Scientist: The target is a bacterial uracil-DNA glycosylase, with this sequence: MVIGPAPLCMFCKHYRGNWICKAFPKGIPEEIVLSATDHREPFAGDRGIRFEPVDERAEDYAQELFGGSEGTR

The starting minibinder is: SRRTGENMFMEYAVLVVLLSRKSGETSEDEVVRHMRQFLKVTGLDVSDNKLRKIVALPTSVDIKREASEVFNEAYN

In silico complex, binder last:
Amino acid sequence: MVIGPAPLCMFCKHYRGNWICKAFPKGIPEEIVLSATDHREPFAGDRGIRFEPVDERAEDYAQELFGGSEGTR
Amino acid sequence: SRRTGENMFMEYAVLVVLLSRKSGETSEDEVVRHMRQFLKVTGLDVSDNKLRKIVALPTSVDIKREASEVFNEAYN
Repeated sequence: MVIGPAPLCMFCKHYRGNWICKAFPKGIPEEIVLSATDHREPFAGDRGIRFEPVDERAEDYAQELFGGSEGTR
Repeated sequence: SRRTGENMFMEYAVLVVLLSRKSGETSEDEVVRHMRQFLKVTGLDVSDNKLRKIVALPTSVDIKREASEVFNEAYN
């Protein structure tokens, strides 16, 4: 599949639109946008800010997309 | 253009269209399938006709602006 799924960042409390968020005010890295890296985990330059789901559906989506790396829900 | 879900849809639609055109391998149906999955996750309801209009937008246009106009056409 060439096109990736909807980026997890779109469902994050810190998302500001136009592929910018609190963690990456100059632009979310392509690796995260393309879902090649799970930003529920630390990423260089993210200012200590990680994905935080806006609601339960966003949390479920994160688990569907990257699996249970946190092992709880 | 202040709608949370609609703005997210437009941003994802633009991203998917641009990625599909760069790859050159993704069919229109596959792009629409990804966009339908997005609609399911967000709870938005956008017709297949509108989805296909967005996917068919020319690469040389301002895809964000044109997709927004297509999207708002049904809501105006």

All structures and outcomes here are computed predictions, untested by experiment.

The first mutant changes binder glutamate 11 to tryptophan, serine 20 to lysine and valine 41 to glutamine. What happens?

Colleague: Glu11 hydrogen-bonds to the target's Tyr15 and Asn18 backbone, Ser20 grazes its Ile3, and Val41 rests against its Phe11 and Tyr61. The predicted effect is negative, with no reliable binding pose. Lost hydrogen bonds or a polar group beside aromatic rings could be responsible. The starting design remains the template, the best so far, on which the next mutant is built.

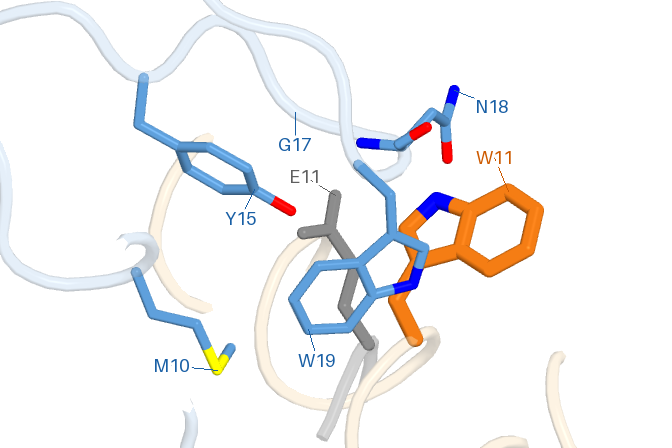
Binder glutamate 11 to tryptophan, overlaid on the template's pose near target Tyr15 and Asn18, with the old side chain gray, the new one orange and target residues blue. Each close-up shows one of several predicted models, with close polar atoms joined by dashes; the text goes by what most predictions agree on, which may be fewer bonds.

Scientist: What about glutamate 11 to tryptophan with serine 23 to proline, phenylalanine 38 to tryptophan and valine 41 to alanine?

Colleague: Besides the Glu11 and Val41 contacts, this involves Ser23, against target Val2, and Phe38, against target Ala6 and Met10. The effect is predicted to be negative, and the binder's placement is uncertain. Proline may disturb the first helix, but the four replacements cannot be separated.

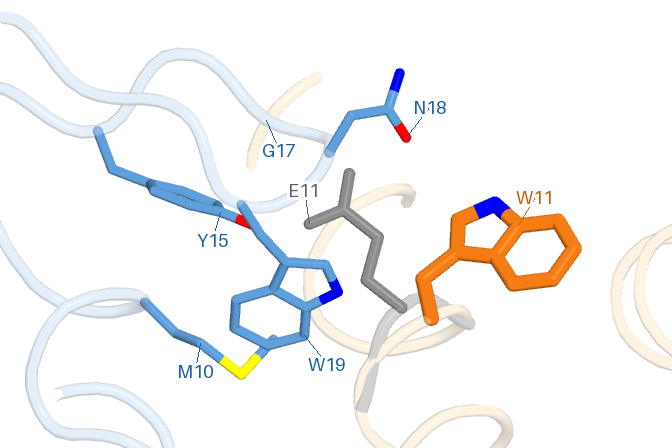
Binder glutamate 11 to tryptophan, overlaid on the template's pose beside target Tyr15, Gly17 and Trp19.

Scientist: And glutamate 11 to alanine, leucine 15 to glutamate, glutamate 25 to arginine and phenylalanine 38 to leucine?

Colleague: Leu15 nestles among the target's Pro7, Trp19 and Val33, Glu25 has no lasting partner, and Glu11 and Phe38 sit as described. The prediction is negative, without a dependable pose. Placing a charge in that hydrophobic patch is plausibly costly, and alanine cannot make Glu11's side-chain hydrogen bonds.

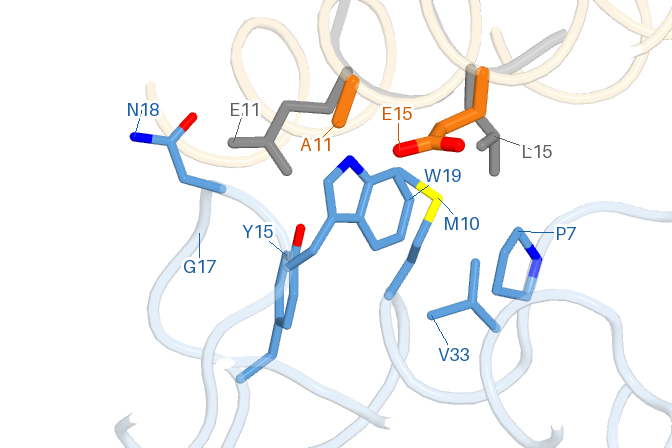
Binder leucine 15 to glutamate and glutamate 11 to alanine, overlaid on the template's pose near target Pro7, Tyr15 and Trp19.

Scientist: Suppose we change glutamate 11 to methionine, glutamate 25 to lysine and phenylalanine 38 to histidine.

Colleague: Again Glu11 bonds to target Tyr15 and Asn18, Phe38 covers target Ala6 and Met10, and Glu25 is free. This has a negative predicted effect, and no clear pose emerges. Methionine lacks the carboxylate and histidine is more polar than phenylalanine, so both patches may suffer.

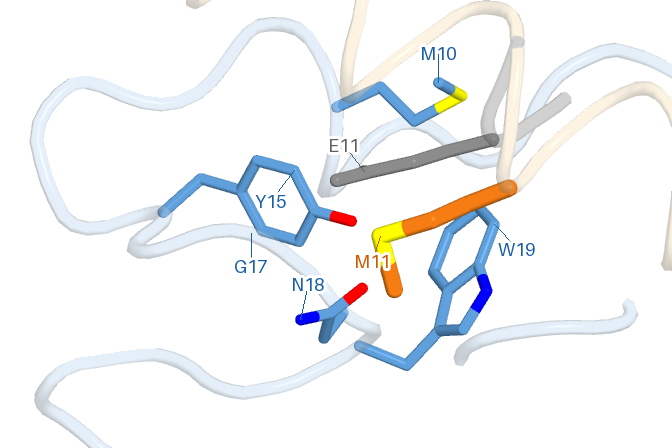
Binder glutamate 11 to methionine, overlaid on the template's pose near target Tyr15 and Asn18.

Scientist: How do glutamate 30 to glutamine and lysine 40 to serine fare?

Colleague: Both lie in the binder's second helix, and neither steadily touches the target. Their predicted effect is negative, leaving the pose uncertain. The contacts do not explain why.

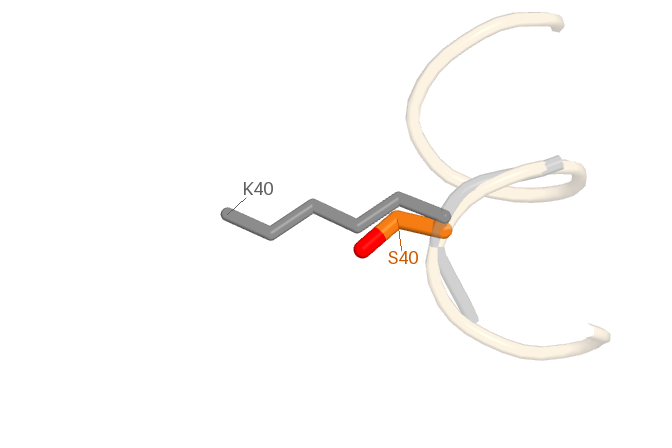
Binder lysine 40 to serine, with no target residue near enough to draw.

Scientist: Next are glutamate 11 to asparagine, serine 23 to leucine, threonine 42 to aspartate and lysine 64 to tyrosine.

Colleague: Glu11 and Lys64 both hydrogen-bond to target Asn18, while Ser23 meets target Val2 and Thr42 meets target Phe11. The result is negative in the prediction, with no trustworthy placement. Asparagine may be too short to stand in for glutamate, and aspartate would put a charge beside a nonpolar ring.

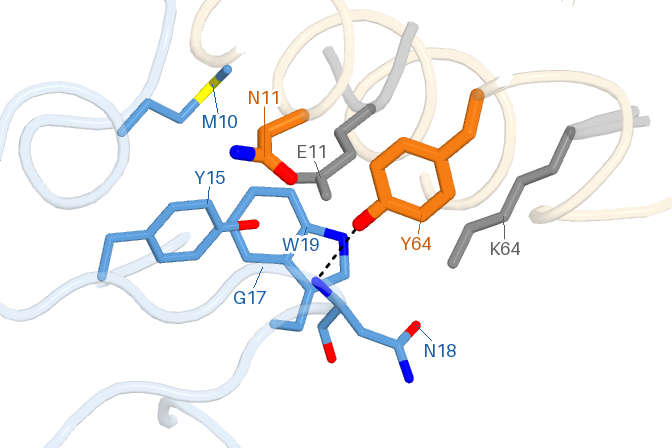
Binder glutamate 11 to asparagine and lysine 64 to tyrosine, overlaid on the template's pose near target Tyr15 and Asn18.

Scientist: What comes of serine 23 to leucine and threonine 26 to methionine?

Colleague: Ser23 and the loop residue Thr26 lie against the target's Val2 and Ile3, respectively. A negative effect is predicted, and the pose is unresolved. Perhaps larger side chains crowd the target's N-terminal stretch, hydrophobic though it is.

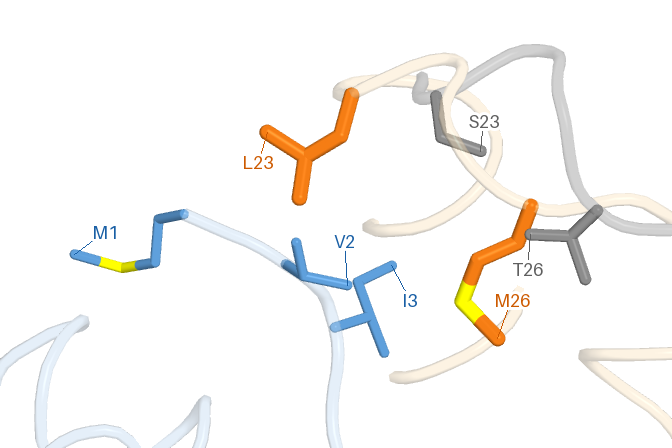
Binder serine 23 to leucine and threonine 26 to methionine beside target Met1, Val2 and Ile3.

Scientist: And phenylalanine 38 to arginine with lysine 64 to histidine?

Colleague: Phe38 lies over target Ala6 and Met10, and Lys64, in the fourth helix, bonds to target Asn18. The predicted effect is negative, with no convincing pose. Arginine's charge probably suits that nonpolar surface poorly, though losing the lysine could also matter.

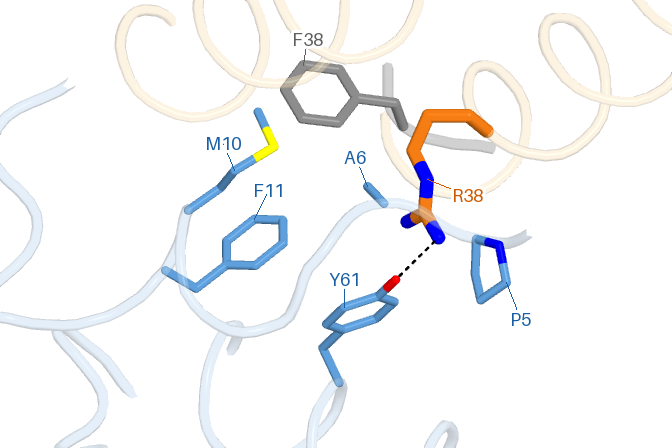
Binder phenylalanine 38 to arginine near target Ala6, Met10 and Phe11.

Scientist: What about valine 16 to alanine, leucine 19 to methionine and threonine 42 to valine?

Colleague: The old residues touch the target's Ile3, Leu34 and Phe11, respectively. The predicted effect is positive, and this mutant becomes the template. Met19 lies against target Met1 and Ile3, and binder Ser23 and Glu25 also engage Met1. Ala16 only brushes Ile3, as Val42 does target Phe11 and Arg57. A closer fit around the target's N-terminus may explain the gain, though no replacement is isolated.

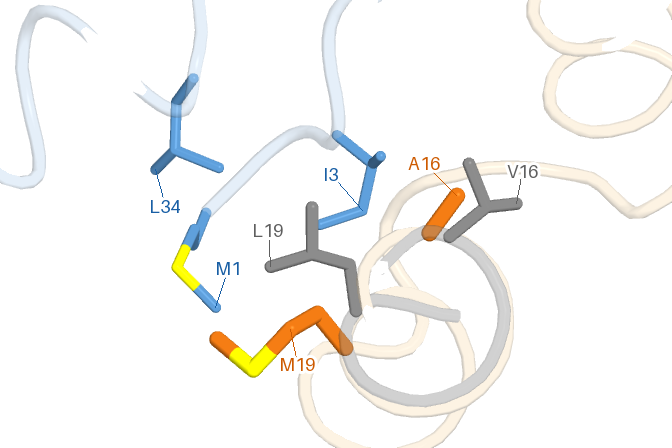
Binder leucine 19 to methionine and valine 16 to alanine near target Met1, Ile3 and Leu34.

Scientist: Now take arginine 2 to alanine, methionine 8 to alanine, methionine 19 to leucine and glutamine 37 to threonine.

Colleague: Arg2 has no stable contact. Met8 touches target Met10, Phe11 and Tyr15, Met19 touches target Met1 and Ile3, and Gln37 meets target Tyr61 and hydrogen-bonds to its Glu64. The predicted effect is strongly positive, so all four enter the template. Ala8 keeps only Met10, Thr37 keeps only Tyr61, and Leu19 keeps both partners. Meanwhile binder Glu11, Tyr12 and Leu15 pick up target Gly17, Pro7 and Ile3, respectively, although Tyr12 leaves Met10 and binder Ser23 leaves Met1. Smaller side chains may let the helices settle better, but the credit belongs to the set.

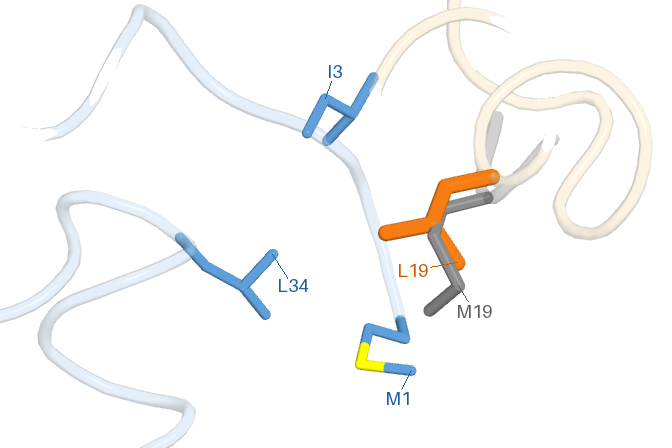
Binder methionine 19 to leucine near target Met1, Ile3 and Leu34.

Scientist: How about glutamate 11 to glutamine and valine 41 to lysine?

Colleague: Glu11 still bonds to target Tyr15 and Asn18, and Val41 sits among target Phe11, Arg57 and Tyr61. Here the prediction is strongly negative, with no reliable pose. Glutamine may accept those hydrogen bonds less well, and lysine brings a positive charge near Arg57. Either could be responsible.

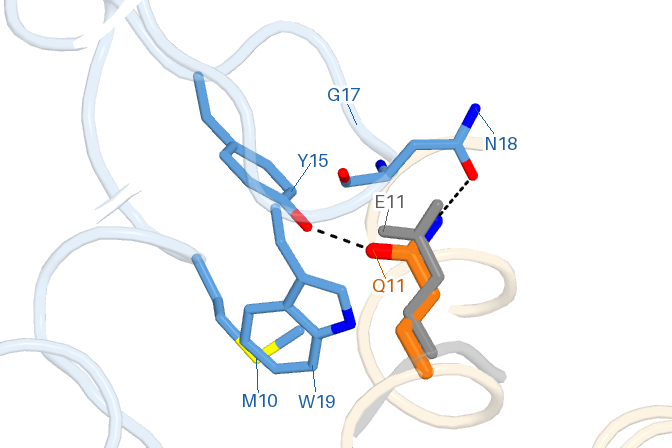
Binder glutamate 11 to glutamine near target Tyr15, Asn18 and Trp19.

Scientist: What do glutamate 25 to lysine and lysine 40 to arginine do?

Colleague: In this template Glu25 leans on target Val2, and Lys40 skims target Arg57. Their predicted effect is positive, and both are carried forward. Lys25 stays on Val2, Arg40 forms a salt bridge with target Glu64, and binder Tyr12 regains target Met10. Arginine's long reach and broad charged tip suit a carboxylate, so the bridge is a likely contributor, though Lys25 may help too.

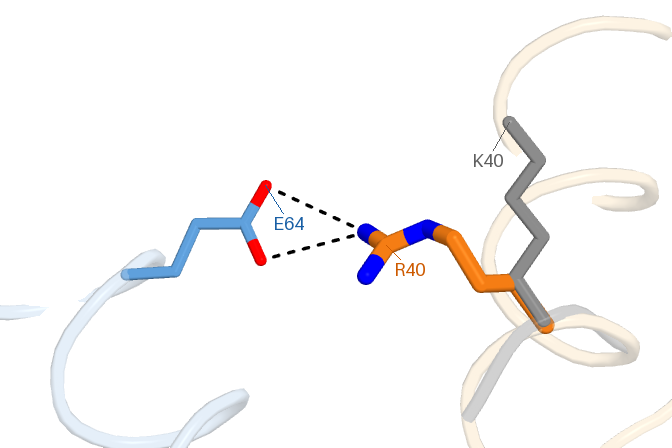
Binder lysine 40 to arginine beside target Glu64.

Scientist: Then arginine 40 to glutamine with valine 41 to leucine?

Colleague: Arg40 makes that bridge, while Val41 contacts target Phe11, Arg57 and Tyr61 and hydrogen-bonds through its backbone to Arg57. The effect is predicted to be negative, so the template stands. Leu41 preserves valine's contacts, but Gln40 loses the bridge and scarcely reaches Arg57, and binder Val42 slips off Phe11. This supports a role for the bridge, although leucine's bulk may also displace its neighbor.

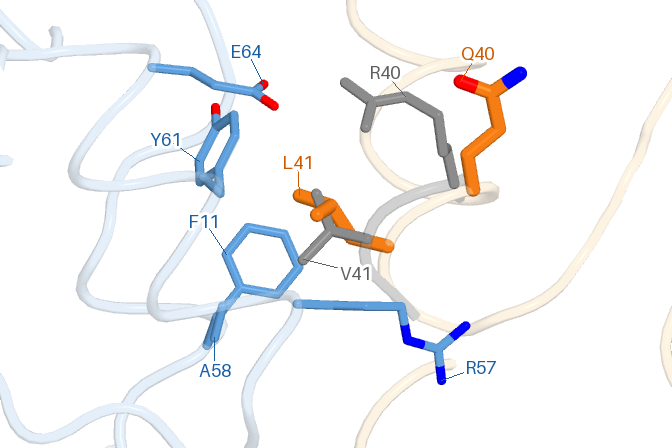
Binder valine 41 to leucine and arginine 40 to glutamine near target Phe11, Arg57, Tyr61 and Glu64.

Scientist: Consider alanine 8 to leucine, serine 20 to tryptophan, phenylalanine 38 to tryptophan and glycine 43 to tyrosine.

Colleague: Ala8 touches target Met10, and Phe38 covers target Ala6, Met10 and Phe11. Ser20 and Gly43 merely graze target Ile3 and Arg57, respectively. Together they give a negative predicted effect. Leu8 adds target Tyr15, Tyr43 rests on Arg57, Trp38 keeps the same partners and Trp20 finds no steady one. Despite some gains elsewhere, binder Tyr12, Thr26 and Thr37 lose target Pro5, Ile3 and Tyr61, respectively. The added bulk seems to create contacts at the expense of existing ones.

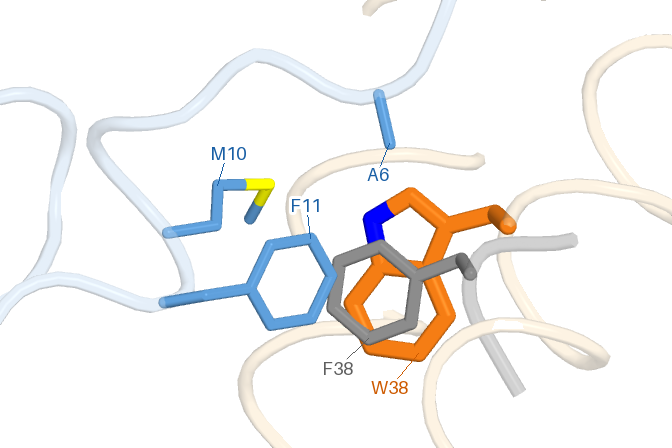
Binder phenylalanine 38 to tryptophan beside target Ala6, Met10 and Phe11.

Scientist: What follows from leucine 15 to methionine, lysine 25 to tyrosine and valine 41 to alanine?

Colleague: Leu15 touches target Ile3 and Trp19, Lys25 touches target Val2, and Val41 meets target Phe11, Arg57 and Tyr61. The prediction comes out negative. Met15 loses Ile3, Tyr25 shifts to target Met1, and Ala41 loses Arg57. New hydrogen bonds reach the target's N-terminal backbone, but binder Arg40's salt bridge disappears, suggesting that the second helix is less well seated.

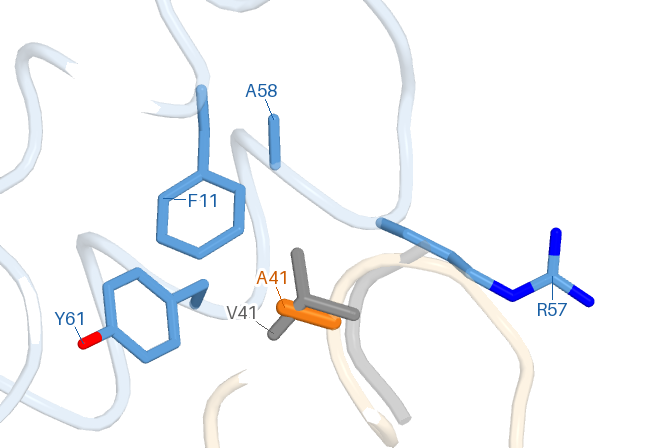
Binder valine 41 to alanine near target Phe11, Arg57 and Tyr61.

Scientist: And alanine 8 to leucine, histidine 34 to tyrosine, phenylalanine 38 to lysine and valine 42 to threonine?

Colleague: His34 lies along target Gly4 and Pro5, while Ala8, Phe38 and Val42 between them cover target Ala6, Met10 and Phe11. A large negative effect is predicted, and the binder has no dependable placement. Lysine and threonine probably make this hydrophobic face too polar, though the other two replacements may add crowding.

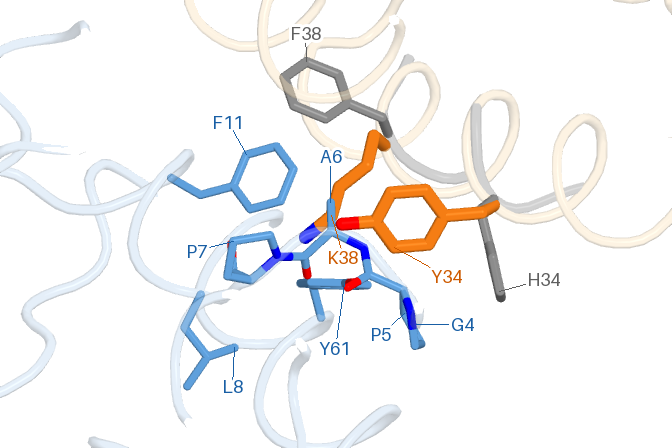
Binder phenylalanine 38 to lysine and histidine 34 to tyrosine, overlaid on the template's pose near target Gly4, Pro5, Ala6 and Phe11.

Scientist: Which design is best overall?

Colleague: It is the template carrying arginine 2 to alanine, methionine 8 to alanine, valine 16 to alanine, glutamate 25 to lysine, glutamine 37 to threonine, lysine 40 to arginine and threonine 42 to valine, with Leu19 restored. Relative to the start, the predicted effect is strongly positive, and the interface is modelled with confidence. Its sequence is: SARTGENAFMEYAVLAVLLSRKSGKTSEDEVVRHMRTFLRVVGLDVSDNKLRKIVALPTSVDIKREASEVFNEAYN

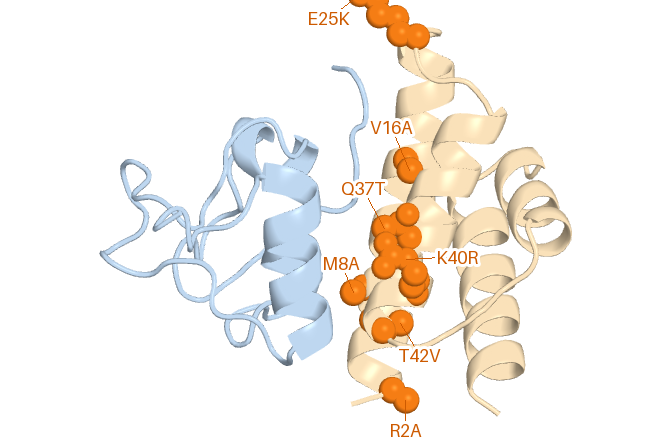
The whole final complex, with the target pale blue, the binder pale orange and side chains that differ from the start as orange spheres.

Scientist: So what does this target want from a binder?

Colleague: The predictions favor a mostly hydrophobic face with a few well-placed polar groups. On the binder's first helix, Tyr12 lies along the target's N-terminal stretch and hydrogen-bonds to its Gly4 backbone, while Leu15, Ala16 and Leu19 gather around target Ile3. The binder's Lys25, Thr26 and His34 line the same stretch. On the second helix, aromatic Phe38 and compact Val41 and Val42 surround target Phe11. The favored charged groups are Glu11, for target Tyr15 and the Asn18 backbone, and Arg40, for target Glu64. Small side chains appear to suit binder positions 8, 16 and 37.

The predictions disfavor charges at binder positions 15, 38, 41 and 42, and adding several bulky residues at once. Every mutant that replaces Glu11, Phe38 or Val41 fares worse, so those are best kept, with the caution that each replacement comes in combination with others.